Target, an FAD:protein FMN transferase from Streptomycetaceae: MLRHAEPVMGTVFSIAVRDPGPGTAAALERIAERLHRIDAVFSTYRPDSDISRLDRGELVLDDCDPEVRAVLAACRDVAAETDGHFSERPGGRLDPSGWVKGWAVEQAAGLLRSSGARQYCVSGGGDVQTAGGPWRIGIADPRQPGLLAAVLAGDDLA

Starting binder, a 66-residue minibinder: MIEIEQYDSNGKFIEELKPDEEYETKNGRKAKKYTFEDEFGEYSLIALILRDSKNELRISIFFKFS

Backbone model:
């Protein structure tokens, strides 16, 4: 099994590949590049990101990276699906990072699959995408430091 | 099946959680809502679960505090 951790987007993206092959190392490099590009556009901790500049009124949507429009539209859908547990404006400031991390996980998983891997787990924050299995996924409860809420992926994975 | 289990700080199993609500969204995601209580009051999480056309499992967890 090959493991990789990428500190980015205010968290650590964790990647485990049970079936690494000749293309896996290159896929991990492309994943790291993609994650850091997403961070550059969407990070609220970067004052020069498109999201930060958009929120301050220094940039208009048409001048942002083209993916910003699509991400913000998707954020509105997820807010409805989660009964307000997700918001792209938590506390009134534009911050789509809760959705963006899951979208980044999905893209990283796609790069692993394109490389030929079929047994992997990608996580970033509270977002996970898996292929093959079984996988056990640990999620920390942010309300009670020192307690773990664990998510067990089902055994019916193919 | 996706199940959520609770563990203590030593990694010891406590219980399998039962969702308070379950529904399917128009985008084909399954949503499971869980409610907890601690010394600071109630809080909840929603797990959005999707099994895509390539049989990959996607899980997203969102917390809400009162």

The binder's first strand pairs with the target's strand around A150–L152, and its sixth with the target's G126–T130. Its side chains also reach the target's D141–Q144 loop, R113 and the region around E81–H85. Below, positions up to 66 belong to the binder and higher numbers to the target.

All structures and binding outcomes here are computed, not measured. Each candidate is built on the running best and compared with it, and its edits are kept only if it ranks higher.

## Candidate 1: positions 2, 56 and 58

Binder I2 rests on target A153. E56 forms a salt bridge with R113 and hydrogen bonds with Y120 and Q129, while R58 contacts G102 and Q129. What follows from I2Y, E56N and R58Y?

Predicted binding is weaker, and the model cannot place the binder with confidence. Shorter, neutral asparagine cannot reproduce the salt bridge, a plausible cause, though either tyrosine could contribute.

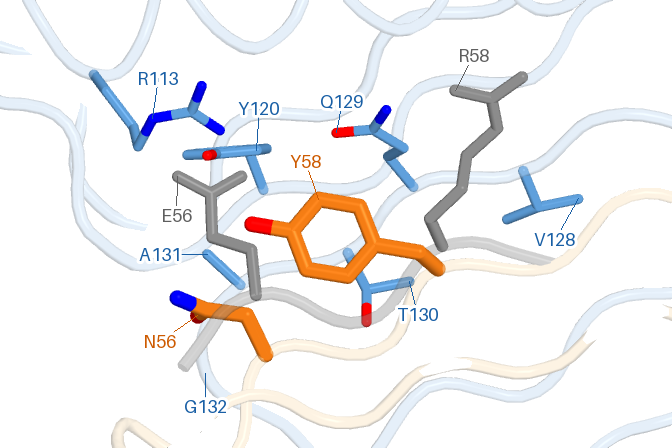
E56N and R58Y near target R113, Y120 and Q129, with old side chains gray, new ones orange and target residues blue. The close-ups each come from a single predicted structure, whose polar contacts are dashed; the discussion ignores those that don't recur across predictions.

## Candidate 2: positions 8 and 29

D8 grazes target G146 and L147, and R29 pairs with the acidic E81. How do D8H and R29E fare?

The ranking is essentially unchanged. Neither new residue keeps a steady contact, and N27 also loses its hydrogen bond to E81. These polar links appear dispensable.

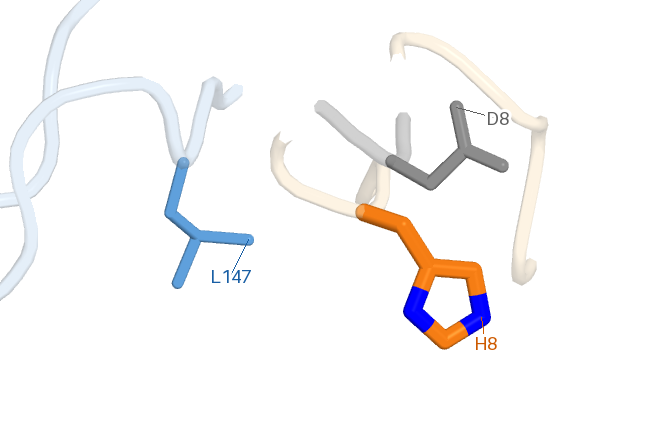
D8H beside target L147.

## Candidate 3: positions 7 and 42

Y7 hydrogen-bonds to target R136, pairs with the backbone of L148 and lies against A150. E42 only brushes R143. What do Y7D and E42W do?

Predicted affinity holds about level. D7 loses steady contact, and W42 still only brushes R143. The binder shifts, with M1 and E3 pairing with the backbones of A140 and G138, which may offset the loss.

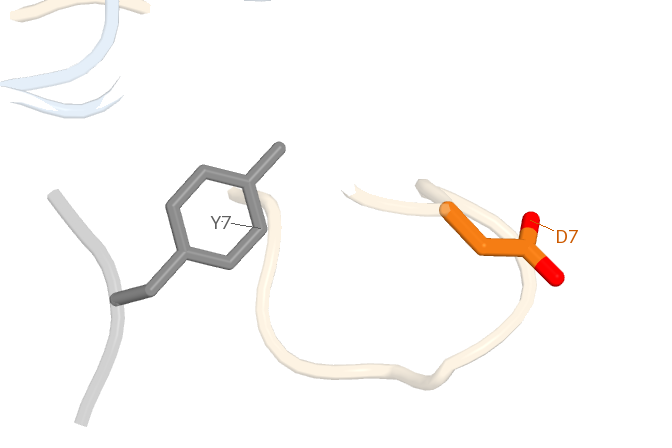
Y7D, with the old binder laid onto the new pose and no target residue close enough to draw.

## Candidate 4: positions 25 and 40

T25 touches and hydrogen-bonds to target E81, and F40 makes a backbone hydrogen bond to R143. What is the effect of T25K and F40W?

The pair is predicted to impair binding. K25 bonds to the backbone of E81 without forming a salt bridge, and W40 scarcely reaches R143. Bulky tryptophan may disturb the loop contact, but its share is not isolated.

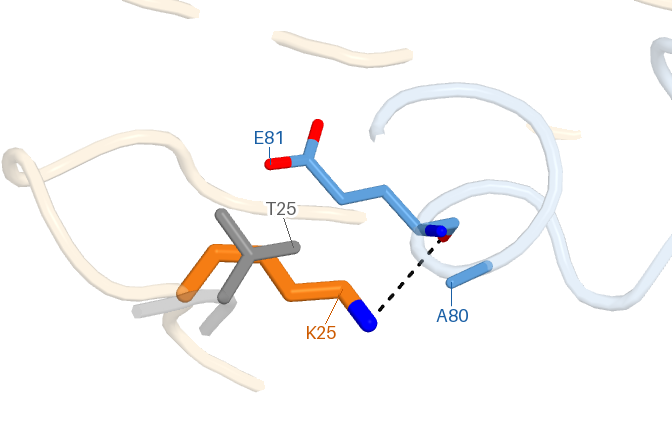
T25K beside target A80 and E81.

## Candidate 5: positions 8 and 60

D8 lies at the fringe of the site, whereas S60, in the sixth strand, hydrogen-bonds to target D127. What happens with D8L and S60P?

Predicted affinity falls sharply, and no reliable pose emerges. Since position 8 tolerates histidine, proline is the likelier cause. It lacks both serine's hydroxyl and a backbone NH, and could distort a strand that pairs with the target.

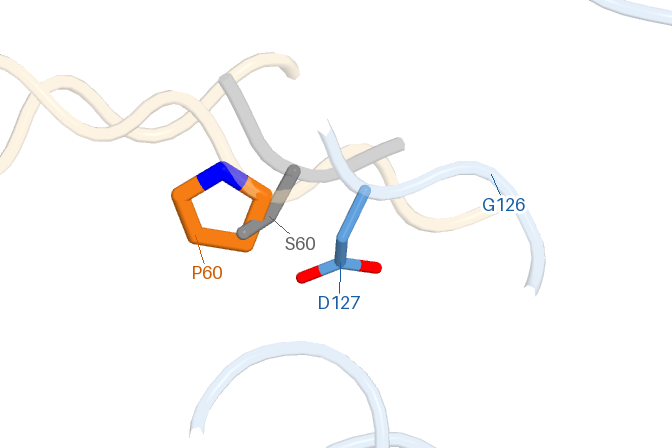
S60P beside target G126 and D127.

## Candidate 6: positions 27 and 40

N27 hydrogen-bonds to target E81, and the backbone of F40 to R143. Where do N27K and F40K leave the design?

It ranks about the same. K27 forms a salt bridge with D77, and K40 lies against R143. An added charge pair brings no net gain here, and position 40 seems able to do without a ring.

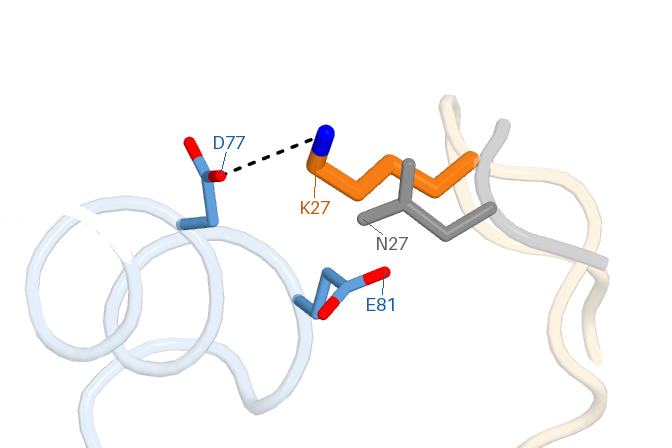
N27K beside target D77 and E81.

## Candidate 7: positions 43 and 64

Y43 hydrogen-bonds to target D141 and Q144 and presses against D141 and R143. K64 leans on H85. What comes of Y43L and K64I?

Predicted binding hardly moves. L43 sits against P142 and R143, while I64 has no steady partner. The first strand changes register, pairing E3 with A153 and E5 with V151. Nonpolar contact may stand in for tyrosine's hydrogen bonds.

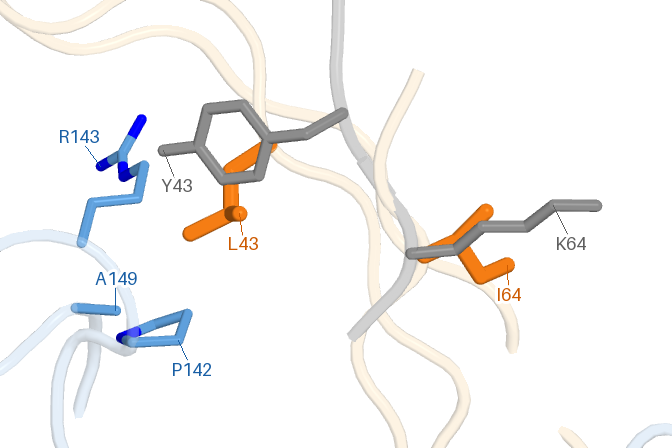
Y43L and K64I near target P142, R143 and A149, with the old binder laid onto the new pose.

## Candidate 8: positions 38 and 65

D38 makes a salt bridge with target R143 and a hydrogen bond with Q144. F65 covers P142 and R143. How do D38N and F65L compare?

They are about even by the score. N38 bonds to D141 instead, and L65 loses steady contact. New contacts from M1 and I2 to D155–L157 may compensate.

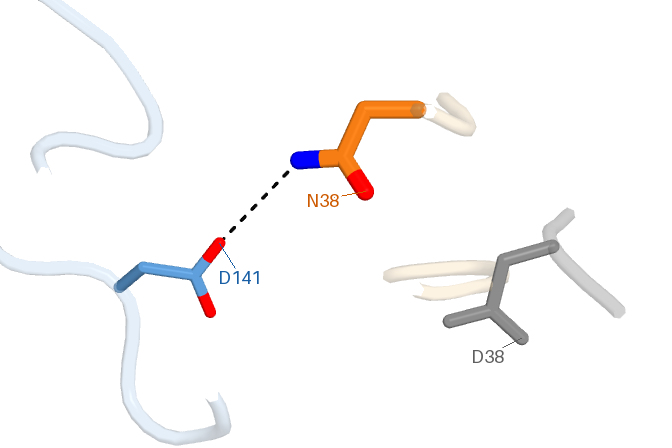
D38N beside target D141, with the old binder laid onto the new pose.

## Candidate 9: positions 7 and 57

Y7 contacts target R136, L148 and A150, and L57 pairs backbone to backbone with T130. What do Y7K and L57K bring?

There is no appreciable change in predicted affinity. The pose shifts and K7 loses steady contact, but K57 retains the T130 bond, consistent with a link that needs only the main chain.

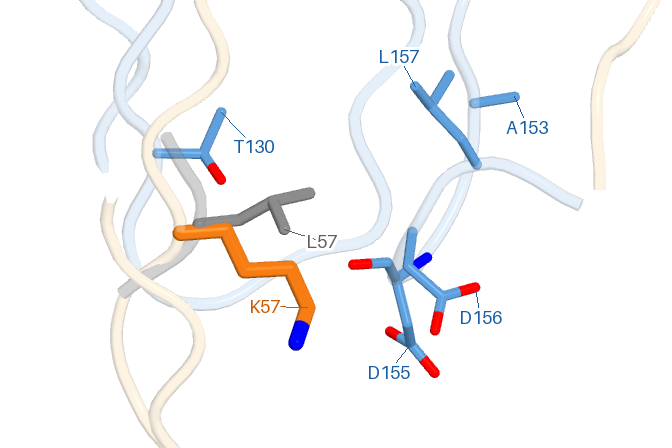
L57K near target T130, A153 and D155–L157.

## Candidate 10: positions 38 and 62

D38 pairs with target R143, and F62 nestles against V78, T82, H85 and F86. What is the result of D38N with F62D?

Predicted binding is stronger, and this becomes the running best. N38 just grazes D141, and D62 has no steady contact. The binder shifts, losing further contacts to T82 and H85, while E3 pairs with A153, L4's predecessor I4 meets L152, and E5 pairs with V151.

Giving up the aromatic contact may let the strands settle more favorably. However, candidate 7 reaches this register without a gain, and F62D is never tested alone, so the cause is uncertain.

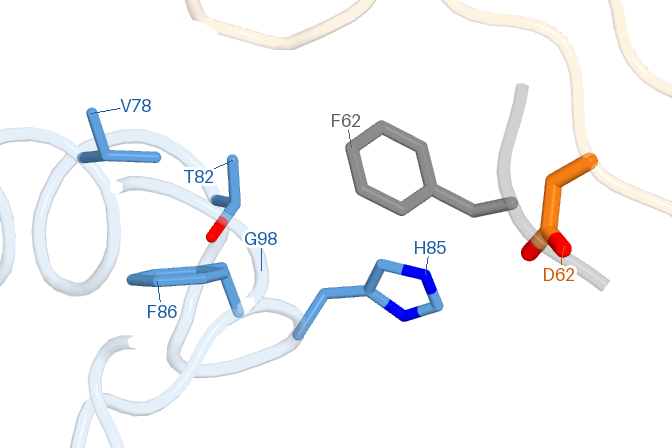
F62D near target V78, T82, H85 and F86.

## Candidate 11: positions 23 and 65

In the running best, Y23 has no steady target contact, and F65 lies on P142 and R143. How does the design respond to Y23R and F65P?

It ranks higher, so both edits carry forward. R23 has no steady partner either, while P65 keeps both contacts. F40 gains contact with R143, and F63 with A149. Proline may suit the end of the strand by stiffening it, though Y23R could also contribute.

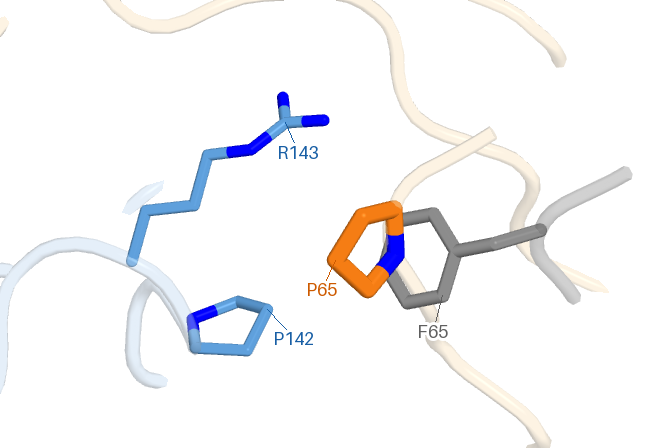
F65P beside target P142 and R143, with the old binder laid onto the new pose.

## Candidate 12: positions 2, 40 and 57

I2 now touches target L152, F40 lies along R143 and Q144, and L57 pairs with T130. What follows from I2M, F40L and L57A?

The candidate is far inferior by the score. M2 and A57 touch L157, and L40 touches P142 and R143 but lacks the backbone bond. The first strand slips, pairing E5 with A153 and breaking its salt bridge to R136. This displacement may explain the drop, but no single edit can be blamed.

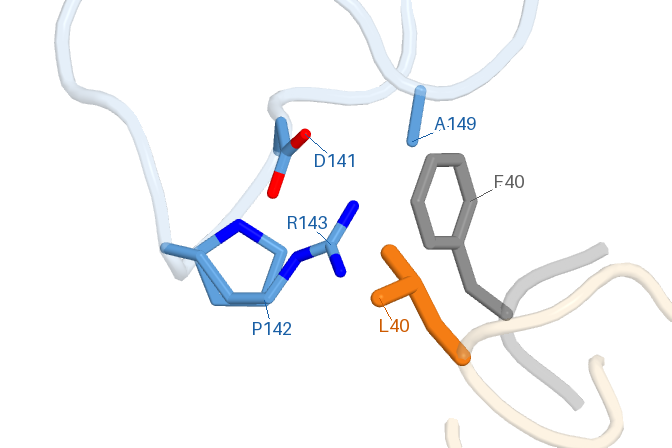
F40L near target D141–R143 and A149, with the old binder laid onto the new pose.

## Candidate 13: positions 5, 38 and 65

E5 pairs with the backbone of target V151 and forms a salt bridge with R136. N38 bonds to D141, and P65 rests on P142 and R143. What do E5P, N38K and P65E do?

Predicted binding is much weaker, with no dependable placement of the binder. E5P is a natural suspect because it removes both the charge and a backbone NH used in strand pairing, although the other edits may add to the loss.

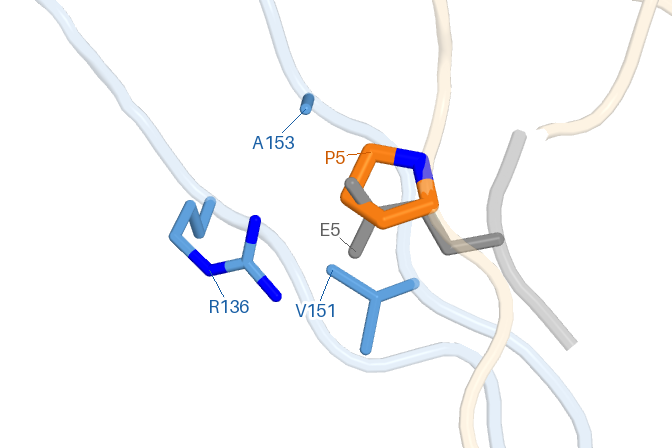
E5P near target R136, V151 and A153, with the variant laid onto the earlier design's pose.

## Candidate 14: positions 43 and 61

Y43 bonds to target D141 and covers D141–R143. I61 touches G126 and pairs with its backbone. How do Y43Q and I61Y fare?

Predicted affinity drops steeply. Q43 has no steady contact, and N38 loses its bond to D141. Y61 keeps the pairing and adds contacts with G125, I139 and L152. Losing nonpolar cover on the loop may outweigh those additions, or tyrosine may crowd position 61.

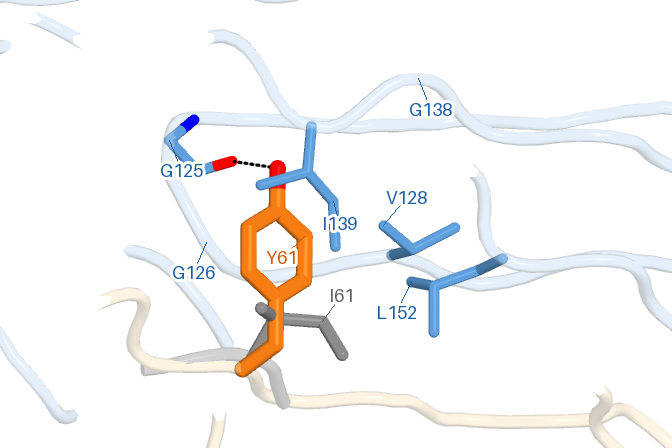
I61Y near target G125, G126, V128, I139 and L152.

## Candidate 15: positions 4, 43 and 63

I4 touches target L152, Y43 covers D141–R143, and F63 meets I139, P142 and A149. What comes of I4L, Y43L and F63V?

Together they are predicted to improve binding, and all three are kept. L4 reaches both A150 and L152, L43 lies on P142 and R143, and V63 retains I139 and P142. M1 and I2 gain contacts around D156 and L157. Compact aliphatic groups may fit this surface better than rings, but Y43L brings no gain in candidate 7, so the credit stays with the combination.

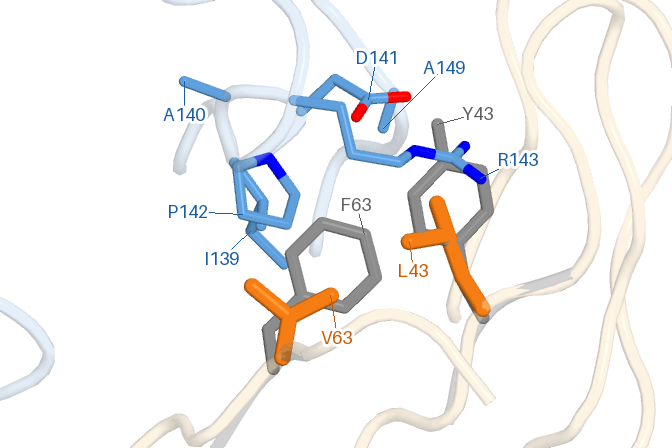
Y43L and F63V near target I139–R143 and A149.

## Candidate 16: positions 2, 3 and 61

I2 contacts target L152, D156 and L157, and E3 pairs with A153. I61 pairs with G126 and rests on I139 and L152. What is the effect of I2W, E3W and I61T?

The candidate ranks lower. W2 spreads across T130, I137 and L152–G154, and W3 lies on A153, but M1 and R51 lose their bonds to D156. T61 gains a hydrogen bond to G126 while giving up I139 and L152. The added bulk may fail to repay these losses.

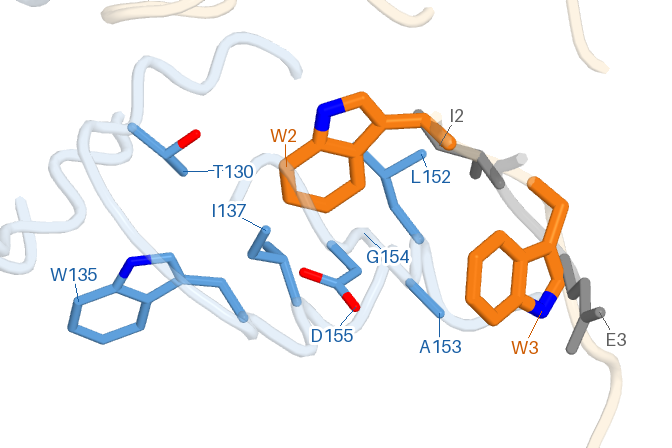
I2W and E3W near target T130, I137 and L152–D155.

## Candidate 17: positions 3, 52 and 55

E3 pairs with target A153, D52 brushes Q129, and N55 has no steady partner. Where do E3K, D52F and N55T leave the design?

Predicted binding is about the same, so the edits are not kept. K3 preserves the backbone pairing despite its reversed charge. F52 meets E106 and Q129, and T55 pairs with G132, but losing the I2–L152 and K54–R113 contacts may cancel any benefit.

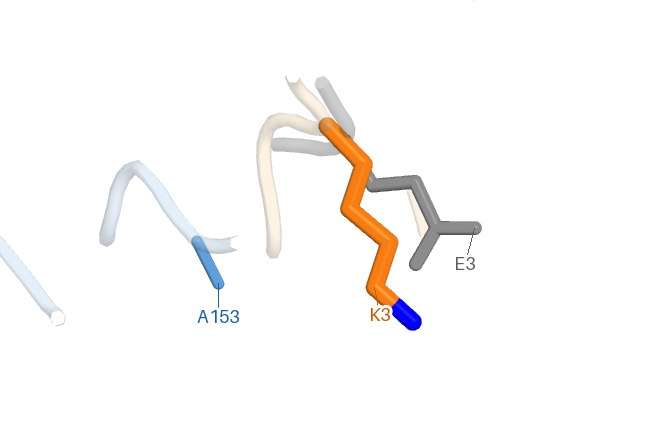
E3K beside target A153.

## The best design

Candidate 15 is the overall best. It carries I4L, Y23R, D38N, Y43L, F62D, F63V and F65P, ranks far above the start, and has a confidently predicted interface.

Final binder: MIELEQYDSNGKFIEELKPDEERETKNGRKAKKYTFENEFGELSLIALILRDSKNELRISIDVKPS

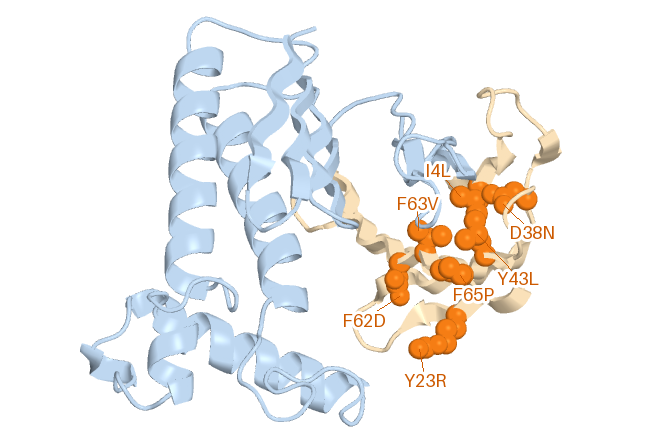
The whole final complex, with the target pale blue, the binder pale orange and side chains that differ from the start as orange spheres.

## What this target wants

The predictions favor a binder that pairs with two target strand edges. Binder positions 1, 3, 5 and 7 run along D156 to A149, and positions 57, 59 and 61 pair with T130, V128 and G126. Positions 3 and 57 can make their backbone bonds with quite different side chains.

Around that framework, the favored side chains are aliphatic: I2 and L4 against L152, I61 against I139 and L152, L43 and V63 against P142, and P65 against R143. The best design also keeps acids at 5 and 56 for target R136 and R113, arginine at 58 for E106, and serine at 60 for D127. Its F40 and neighboring backbone hold R143, while contacts around E81–H85 appear expendable.

The predictions argue against proline within the paired strands, replacing I2 or I61 with either larger rings or the other residues tried there, and trading nonpolar cover at 43 for glutamine. Since every candidate combines edits, these preferences are inferences, and extra contacts alone do not promise stronger predicted binding.